Minibinder design against a Roadblock/LAMTOR2 domain-containing protein

The target is a Roadblock/LAMTOR2 domain-containing protein from Pseudomonadota.

Target sequence: MSEARAVSDAVKQQFVDELTDLLDTIGAANAAVVSTVDGLPVVHVARSEISADNIAAMSASMLSLGDALGGSSRHKQCDHVLSQSETGTIVVIHAGPTLILTTIGKPGVNVGTVLVHSKYSAGRLAGLHGDNA

Starting binder sequence: SRVFSAKARVDGEEGDFLRLKFDLSVDGRPSTIYMYVPKPDEIPDDLLLQAILQSMNMRVGDPFLLQEARAEGRLSLSARREGDALVARARIS

A model of the two together, with the target as the first chain:
Amino acid sequence: MSEARAVSDAVKQQFVDELTDLLDTIGAANAAVVSTVDGLPVVHVARSEISADNIAAMSASMLSLGDALGGSSRHKQCDHVLSQSETGTIVVIHAGPTLILTTIGKPGVNVGTVLVHSKYSAGRLAGLHGDNA
Amino acid sequence: SRVFSAKARVDGEEGDFLRLKFDLSVDGRPSTIYMYVPKPDEIPDDLLLQAILQSMNMRVGDPFLLQEARAEGRLSLSARREGDALVARARIS
């Protein structure tokens, strides 16, 4: 029987390359994590020590909350949720139907910059994943 | 034991998004978290409480802390409306 499609090593390398470009473009970002909607990490790139497992779990929870709130209004599906605190900015965005992109910005980062570039990278990651068979 | 308190309210709107403000205290150490979420027609209190619990977990860097404490019978949790805010208190024994 055919198994659920996994992310190949070649595609994982393409993901890492995309996350590296994302962090370089933003400049004031500490990390980016690709994870599943079920909260499991796939790859990450980090400029500081992070827990990819914890970030993946938190990201799934944040998006699940956003989807529940968006479902209440009945017009738009949530494509992203973000939080801000004195420790920084976290942007969580759907990267296609099965993946999540999470970008962690340093304190004081321009939130709009993180969001715009994260949306662009999420689209590219979804394209690289290409799992719609 | 660990003691958490939170006060959560709608702090504003930005486009199609609602800004939620969480005033937290964890073992007496205050902090503030903002979340931007899709704007519903109205926010159910149970979802706002879920957001509070997520913010408490986020504050300590453990995405499952409060849920695990509850499953182990070690969580005391209460919440009530106070004006325009939902106020929650949690204690892990």

All structures and binding outcomes here are computer predictions, not measurements.

Design 1. The starting binder receives Pro40Ala and Gln54Glu. Pro40, in a loop, rests against target Leu69, while Gln54, in the first helix, hydrogen-bonds to the backbone of target Ser61 and lies against Ser61 and Leu65. Compared with this parent sequence, the variant ranks far lower for predicted binding. Ala40 only grazes Leu69, and Glu54 only grazes Ser61. A charge beside a nonpolar surface may be costly, but either replacement could be responsible. Neither is kept.

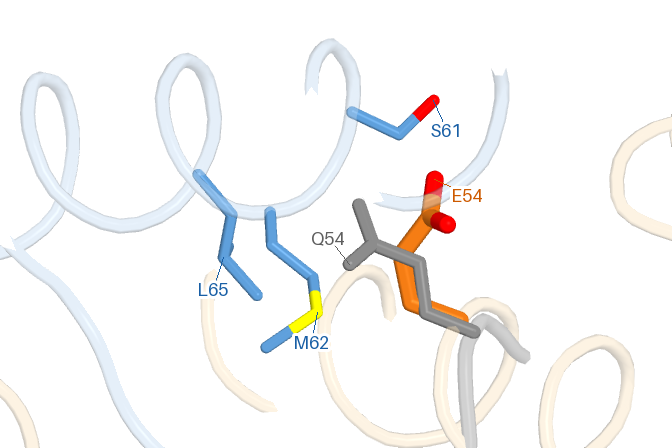
Gln54Glu with target Ser61, Met62 and Leu65, showing the old side chain in gray, the new one in orange and target residues in blue. These views use one predicted model apiece and draw its polar contacts as dashes; the discussion ignores those that don't recur across predictions.

Design 2. Phe64Tyr adds a hydroxyl to a binder loop residue that touches target Ala57. The variant is predicted to bind about as well as the parent sequence. Tyr64 keeps the same contact, so the hydroxyl seems to contribute little, and Phe64 stays.

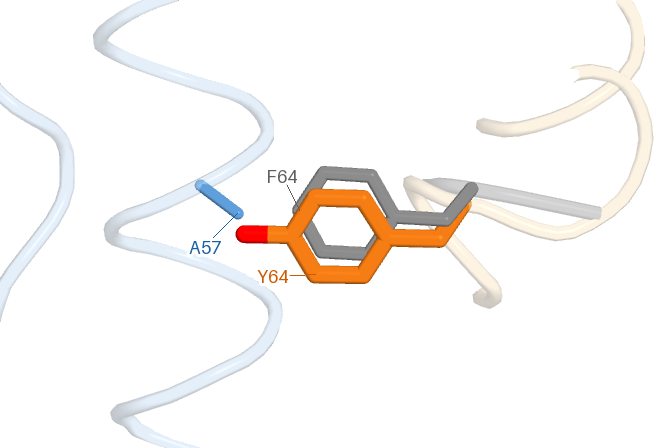
Phe64Tyr with target Ala57.

Design 3. Gln54Leu puts a nonpolar side chain in place of the binder glutamine that meets target Ser61 and Leu65. Predicted binding improves. Leu54 gives up the hydrogen bond and settles against target Met58, Ser61 and Met62. Covering this methionine-rich helical surface is probably worth more than the polar contact. This design becomes the parent sequence.

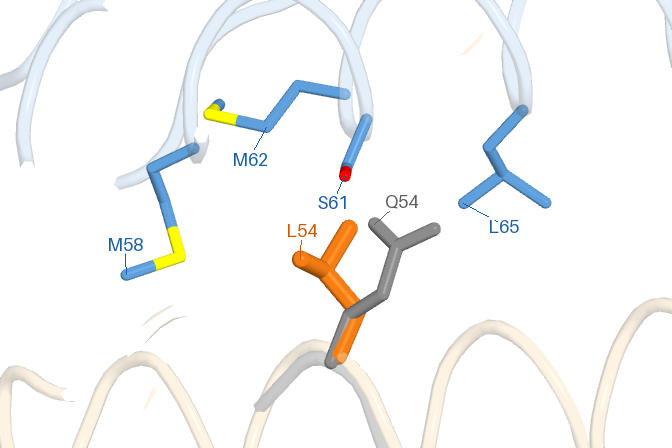
Gln54Leu with target Met58, Ser61, Met62 and Leu65.

Design 4. Met58Phe changes a residue in the binder's first helix that touches the target's own Met58. The replacement is a large setback for predicted binding. Phe58 reaches target Met58 and Met62, but binder Ala51 loses target Leu65 and binder Leu54 loses target Met58. The rigid ring may disturb the fit of the helix where flexible methionine adapts. Met58 stays.

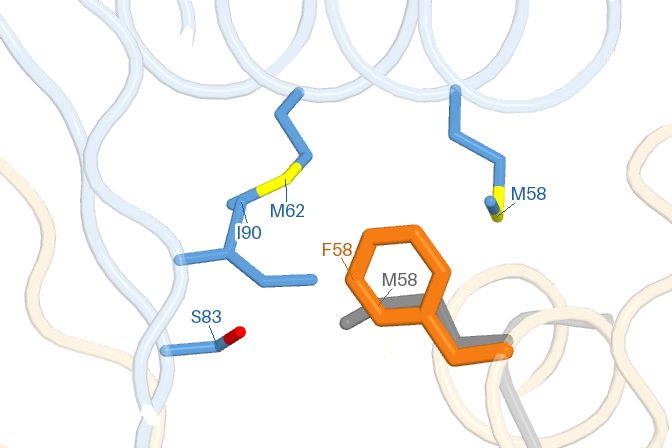
Binder Met58Phe with target Met58, Met62, Ser83 and Ile90.

Design 5. Ile33Thr is combined with Leu54Gln. Ile33, in the binder's third strand, brushes target Ser83, Gln84 and Ser85, and Leu54 covers target Met58, Ser61 and Met62. Against the parent sequence, the variant ranks far lower for predicted binding. Thr33 touches Ser85, and Gln54 recovers its hydrogen bond to Ser61 but leaves both methionines. This agrees with design 3, although Thr33 may share the cost. Both are dropped.

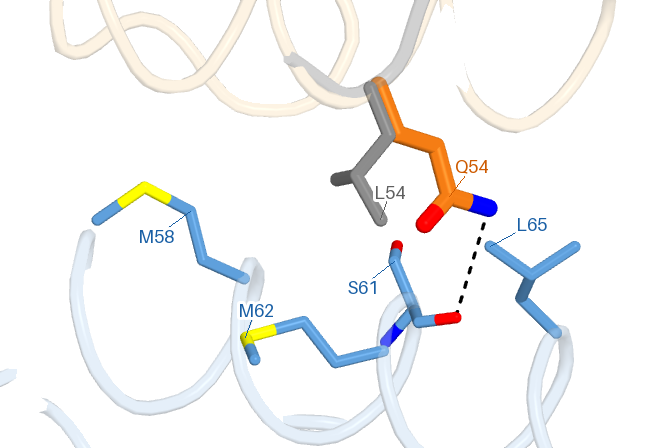
Leu54Gln with target Met58, Ser61, Met62 and Leu65.

Design 6. The replacements are Met35Thr and Asp41Ser. Met35, in the third strand, lightly touches target Leu65, Val81, Leu82 and Ser83, and Asp41, in a loop, grazes target Ser73. This variant is predicted to bind much more weakly. It cannot be placed reliably on the target, so there are no new contacts to explain the result. The parent sequence stands.

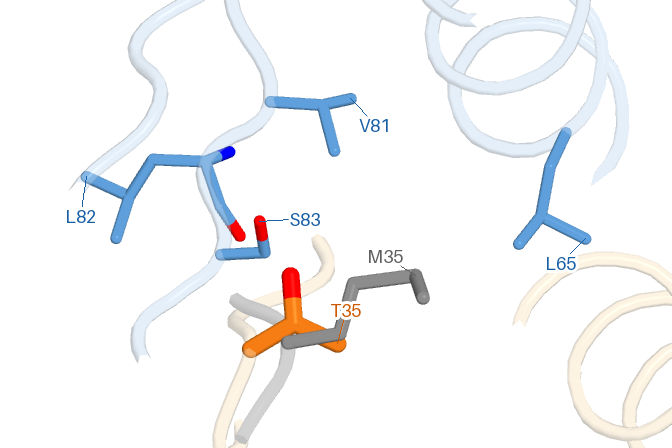
Met35Thr, with the variant laid onto the parent's pose, beside target Leu65, Val81, Leu82 and Ser83.

Design 7. Pro38Leu and Pro40Leu exchange two binder prolines. Pro38, in the third strand, sits against target Gly66 and Cys78, and Pro40 against target Leu69. Predicted binding worsens sharply. Leu40 still meets Leu69, but Leu38 leaves both former partners and only skims target Lys76. Proline restricts the backbone, so the pair may shape this segment to fit the target. Both prolines are retained.

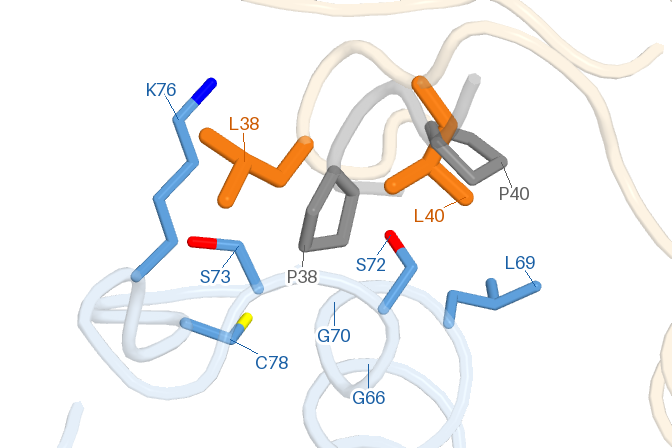
Pro38Leu and Pro40Leu with target Gly66, Leu69, Gly70, Ser73, Lys76 and Cys78.

Design 8. Asp16Asn alters a binder loop residue with no consistent target contact, and Ile33Tyr enlarges the residue that brushes target Ser83, Gln84 and Ser85. Together they are a setback for predicted binding. Asn16 stays clear of the target, Tyr33 touches Ser85, and binder Met58 gains target Met62. However, the Ala51 and Leu54 contacts lost in design 4 disappear again, suggesting a subtly shifted helix. Neither replacement is kept.

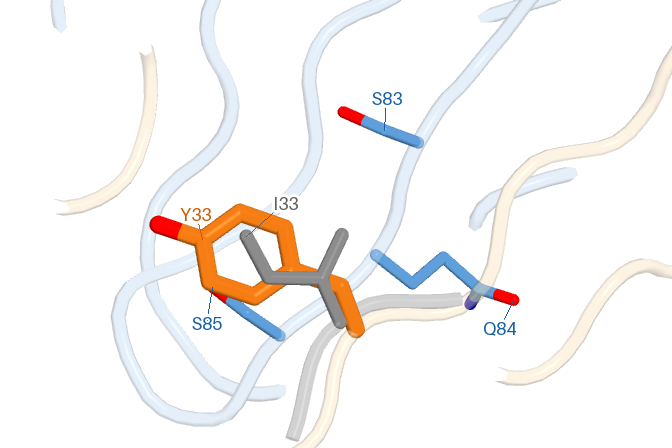
Ile33Tyr with target Ser83, Gln84 and Ser85.

Design 9. Ala51His and Pro63Trp both add bulk. Ala51, in the first helix, faces target Leu65, and Pro63, in a loop, lies against target Asn54, Ala57 and Met58. The variant ranks far below the parent sequence in predicted binding. His51 keeps Leu65, which binder Gln50 now also touches, while Trp63 trades Asn54 for target Ser61. Either large ring could crowd a site suited to a compact residue, and both are discarded.

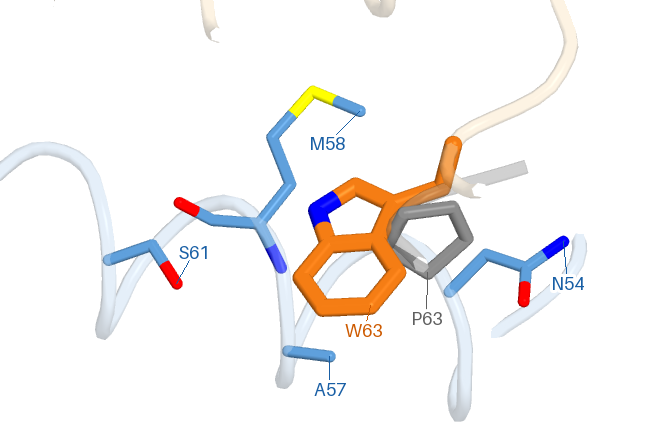
Pro63Trp with target Asn54, Ala57, Met58 and Ser61.

Design 10. Asp16Leu and Lys39Arg change two binder loop residues. Asp16 has no lasting target contact, and Lys39 just reaches target Ser73. The variant is expected to bind about the same. Leu16 picks up target Cys78, while Arg39 makes no regular contact. These positions appear peripheral, though opposing effects could cancel. The parent sequence is unchanged.

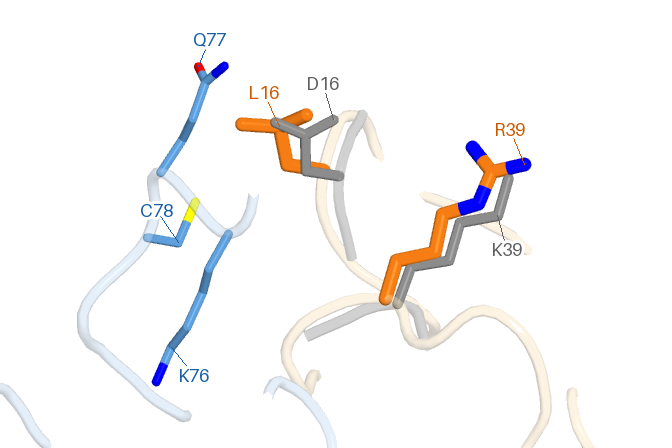
Asp16Leu and Lys39Arg with target Lys76, Gln77 and Cys78.

Design 11. Phe17Tyr is paired with Thr32Val. Phe17, in the binder's second strand, lies against target His80, and Thr32, in the third, lightly touches target Gln84, Ser85 and Glu86. Predicted binding improves. Tyr17 keeps the ring contact and adds a hydrogen bond to the His80 backbone, while Val32 only skims Gln84 and Ser85. The new bond is a plausible cause, but valine also suits strands, and neither replacement is tested alone. Both join Leu54 in the new parent sequence.

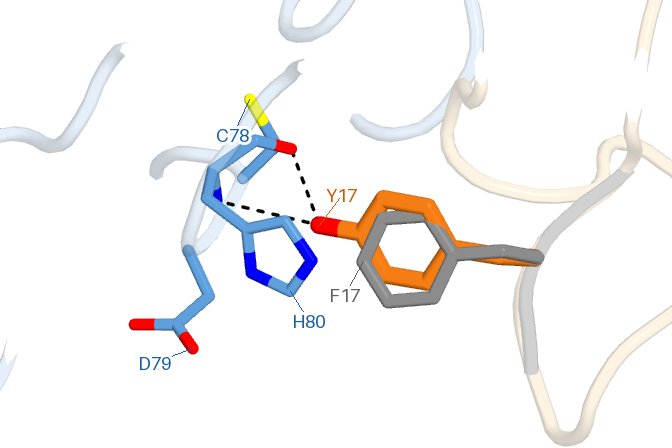
Phe17Tyr with target Cys78, Asp79 and His80.

Design 12. Met58Phe is tried in the new parent sequence, where binder Met58 still touches target Met58. The replacement is a setback for predicted binding. Phe58 again adds target Met62, and binder Ala51 again loses target Leu65. The penalty is smaller than in design 4, but still suggests that the ring fits poorly. Met58 is retained.

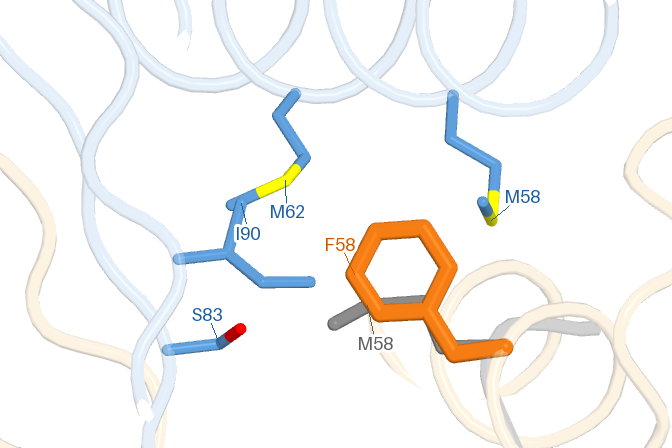
Binder Met58Phe with target Met58, Met62, Ser83 and Ile90.

Design 13. Pro40Met puts a long, flexible side chain at the binder loop position resting on target Leu69. Relative to the parent sequence, the variant ranks far lower for predicted binding. Met40 still touches Leu69, so the contacts do not explain the drop. Losing proline's restraint on the loop may, and the replacement is not kept.

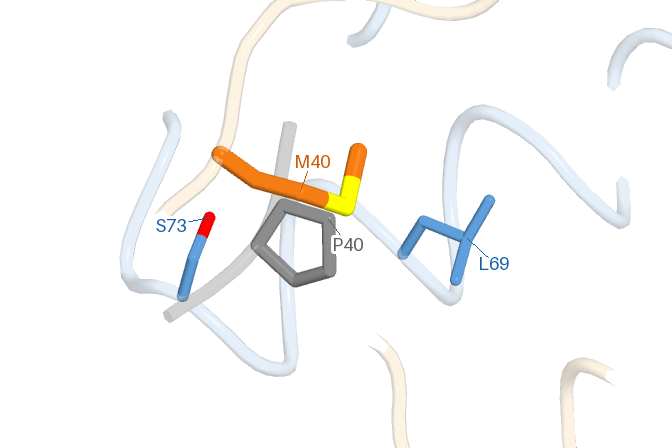
Pro40Met with target Leu69 and Ser73.

Design 14. Pro40Ser tries a small polar residue in place of the same proline against target Leu69. The variant is predicted to bind more weakly. Ser40 hardly reaches Leu69. Since both a long nonpolar and a short polar side chain fall short, the proline ring itself probably matters. Pro40 stays.

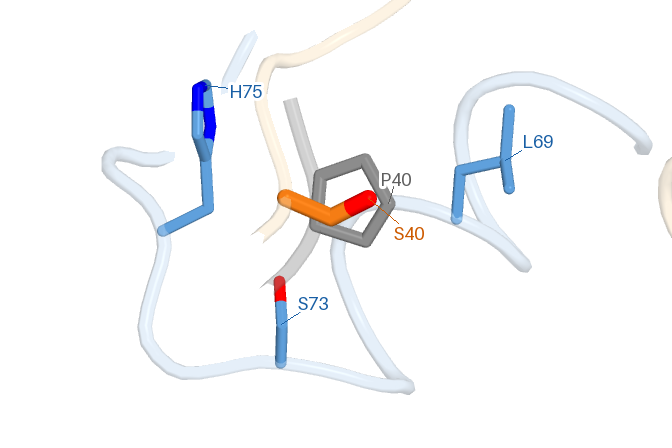
Pro40Ser with target Leu69, Ser73 and His75.

Design 15. Pro38Thr and Pro40Tyr replace the binder prolines that touch target Gly66 and Cys78, and target Leu69, respectively. Predicted binding worsens greatly. Thr38 moves to target Gly70, Tyr40 covers Leu69 and Gly70, and binder Met58 gains target Met62. Binder Tyr17 loses its hydrogen bond to target His80, suggesting that the disturbance spreads beyond the replaced residues. Neither is carried forward.

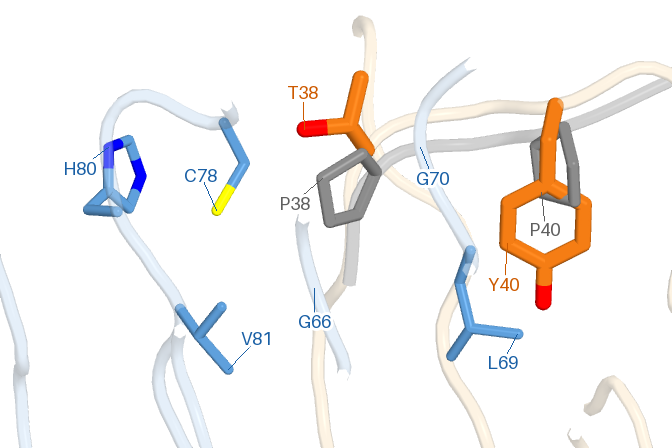
Pro38Thr and Pro40Tyr with target Gly66, Leu69, Gly70, Cys78, His80 and Val81.

Design 16. Pro40Ala and Met58Phe combine replacements at the binder residues touching target Leu69 and Met58. The pair is a large setback for predicted binding. Ala40 only grazes Leu69, while Phe58 meets target Met58 and Ile90. Single replacements at both positions have already been unfavorable, so each probably contributes. The parent sequence stands.

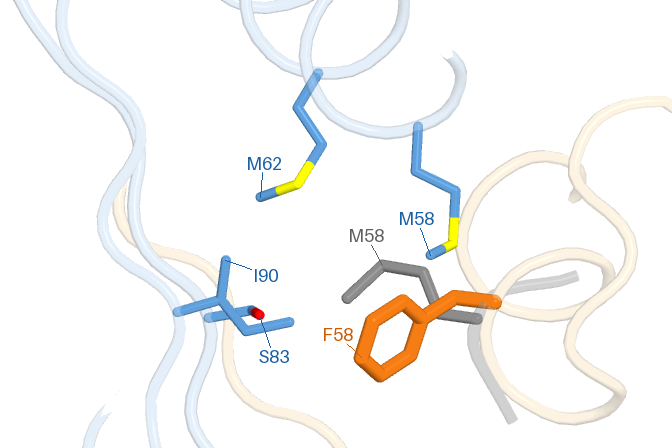
Binder Met58Phe with target Met58, Met62, Ser83 and Ile90.

Design 17. Met35Tyr places an aromatic ring at the binder strand position that lightly touches target Leu65, Val81, Leu82 and Ser83. The variant ranks far below the parent sequence for predicted binding. Tyr35 presses against Ser83 and binder Met58 gains target Met62, but binder Tyr17 loses its hydrogen bond to target His80, and binder Tyr36 no longer packs against target Gln84. With design 6, this suggests that methionine fills a space between the partners that other shapes fit poorly. Met35 stays.

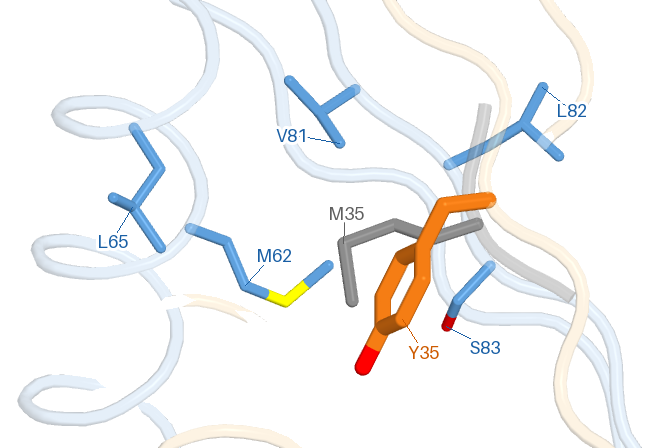
Met35Tyr with target Met62, Leu65, Val81, Leu82 and Ser83.

The best design overall is design 11, carrying Phe17Tyr, Thr32Val and Gln54Leu. Its interface is modelled with confidence, and its predicted binding is far better than that of the starting binder.

Final sequence: SRVFSAKARVDGEEGDYLRLKFDLSVDGRPSVIYMYVPKPDEIPDDLLLQAILLSMNMRVGDPFLLQEARAEGRLSLSARREGDALVARARIS

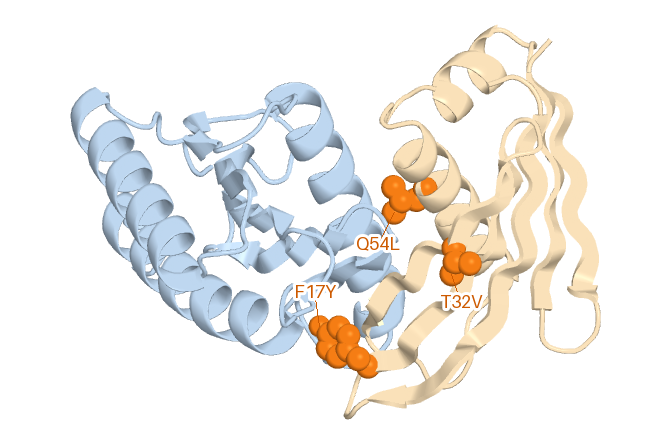
The final complex, with the target in pale blue, the binder in pale orange and side chains that differ from the start as orange spheres.

The predictions favor a binder that pairs with the target's strand and covers the neighboring helical surface. On the strand side, binder Tyr34 and Tyr36 form backbone hydrogen bonds with target Gln84 and Leu82, respectively, and Tyr36 also packs against both and hydrogen-bonds to Gln84. These tyrosines are never varied. Tyrosine at binder position 17, favored together with Val32, offers target His80 both a ring and a hydrogen bond.

On the helical side, the predictions favor nonpolar residues of moderate or small size: binder Leu54 against target Met58, Ser61 and Met62, binder Met58 against target Met58, and binder Ala51 against target Leu65. Binder Val37, Pro40 and Leu47 gather around target Leu69, and Pro38 meets target Gly66 and Cys78. Binder Gly61 hydrogen-bonds through its backbone to target Asn54, with Pro63 beside it, and either phenylalanine or tyrosine at position 64 serves against target Ala57.

The predictions argue against replacing binder Pro40, returning position 54 to a polar residue, or putting an aromatic ring at 35 or 58. Replacements at 33, 38, 51 and 63 also fare poorly, though only in pairs. An added contact is not enough by itself, since several designs gain one while losing others and rank lower for predicted binding.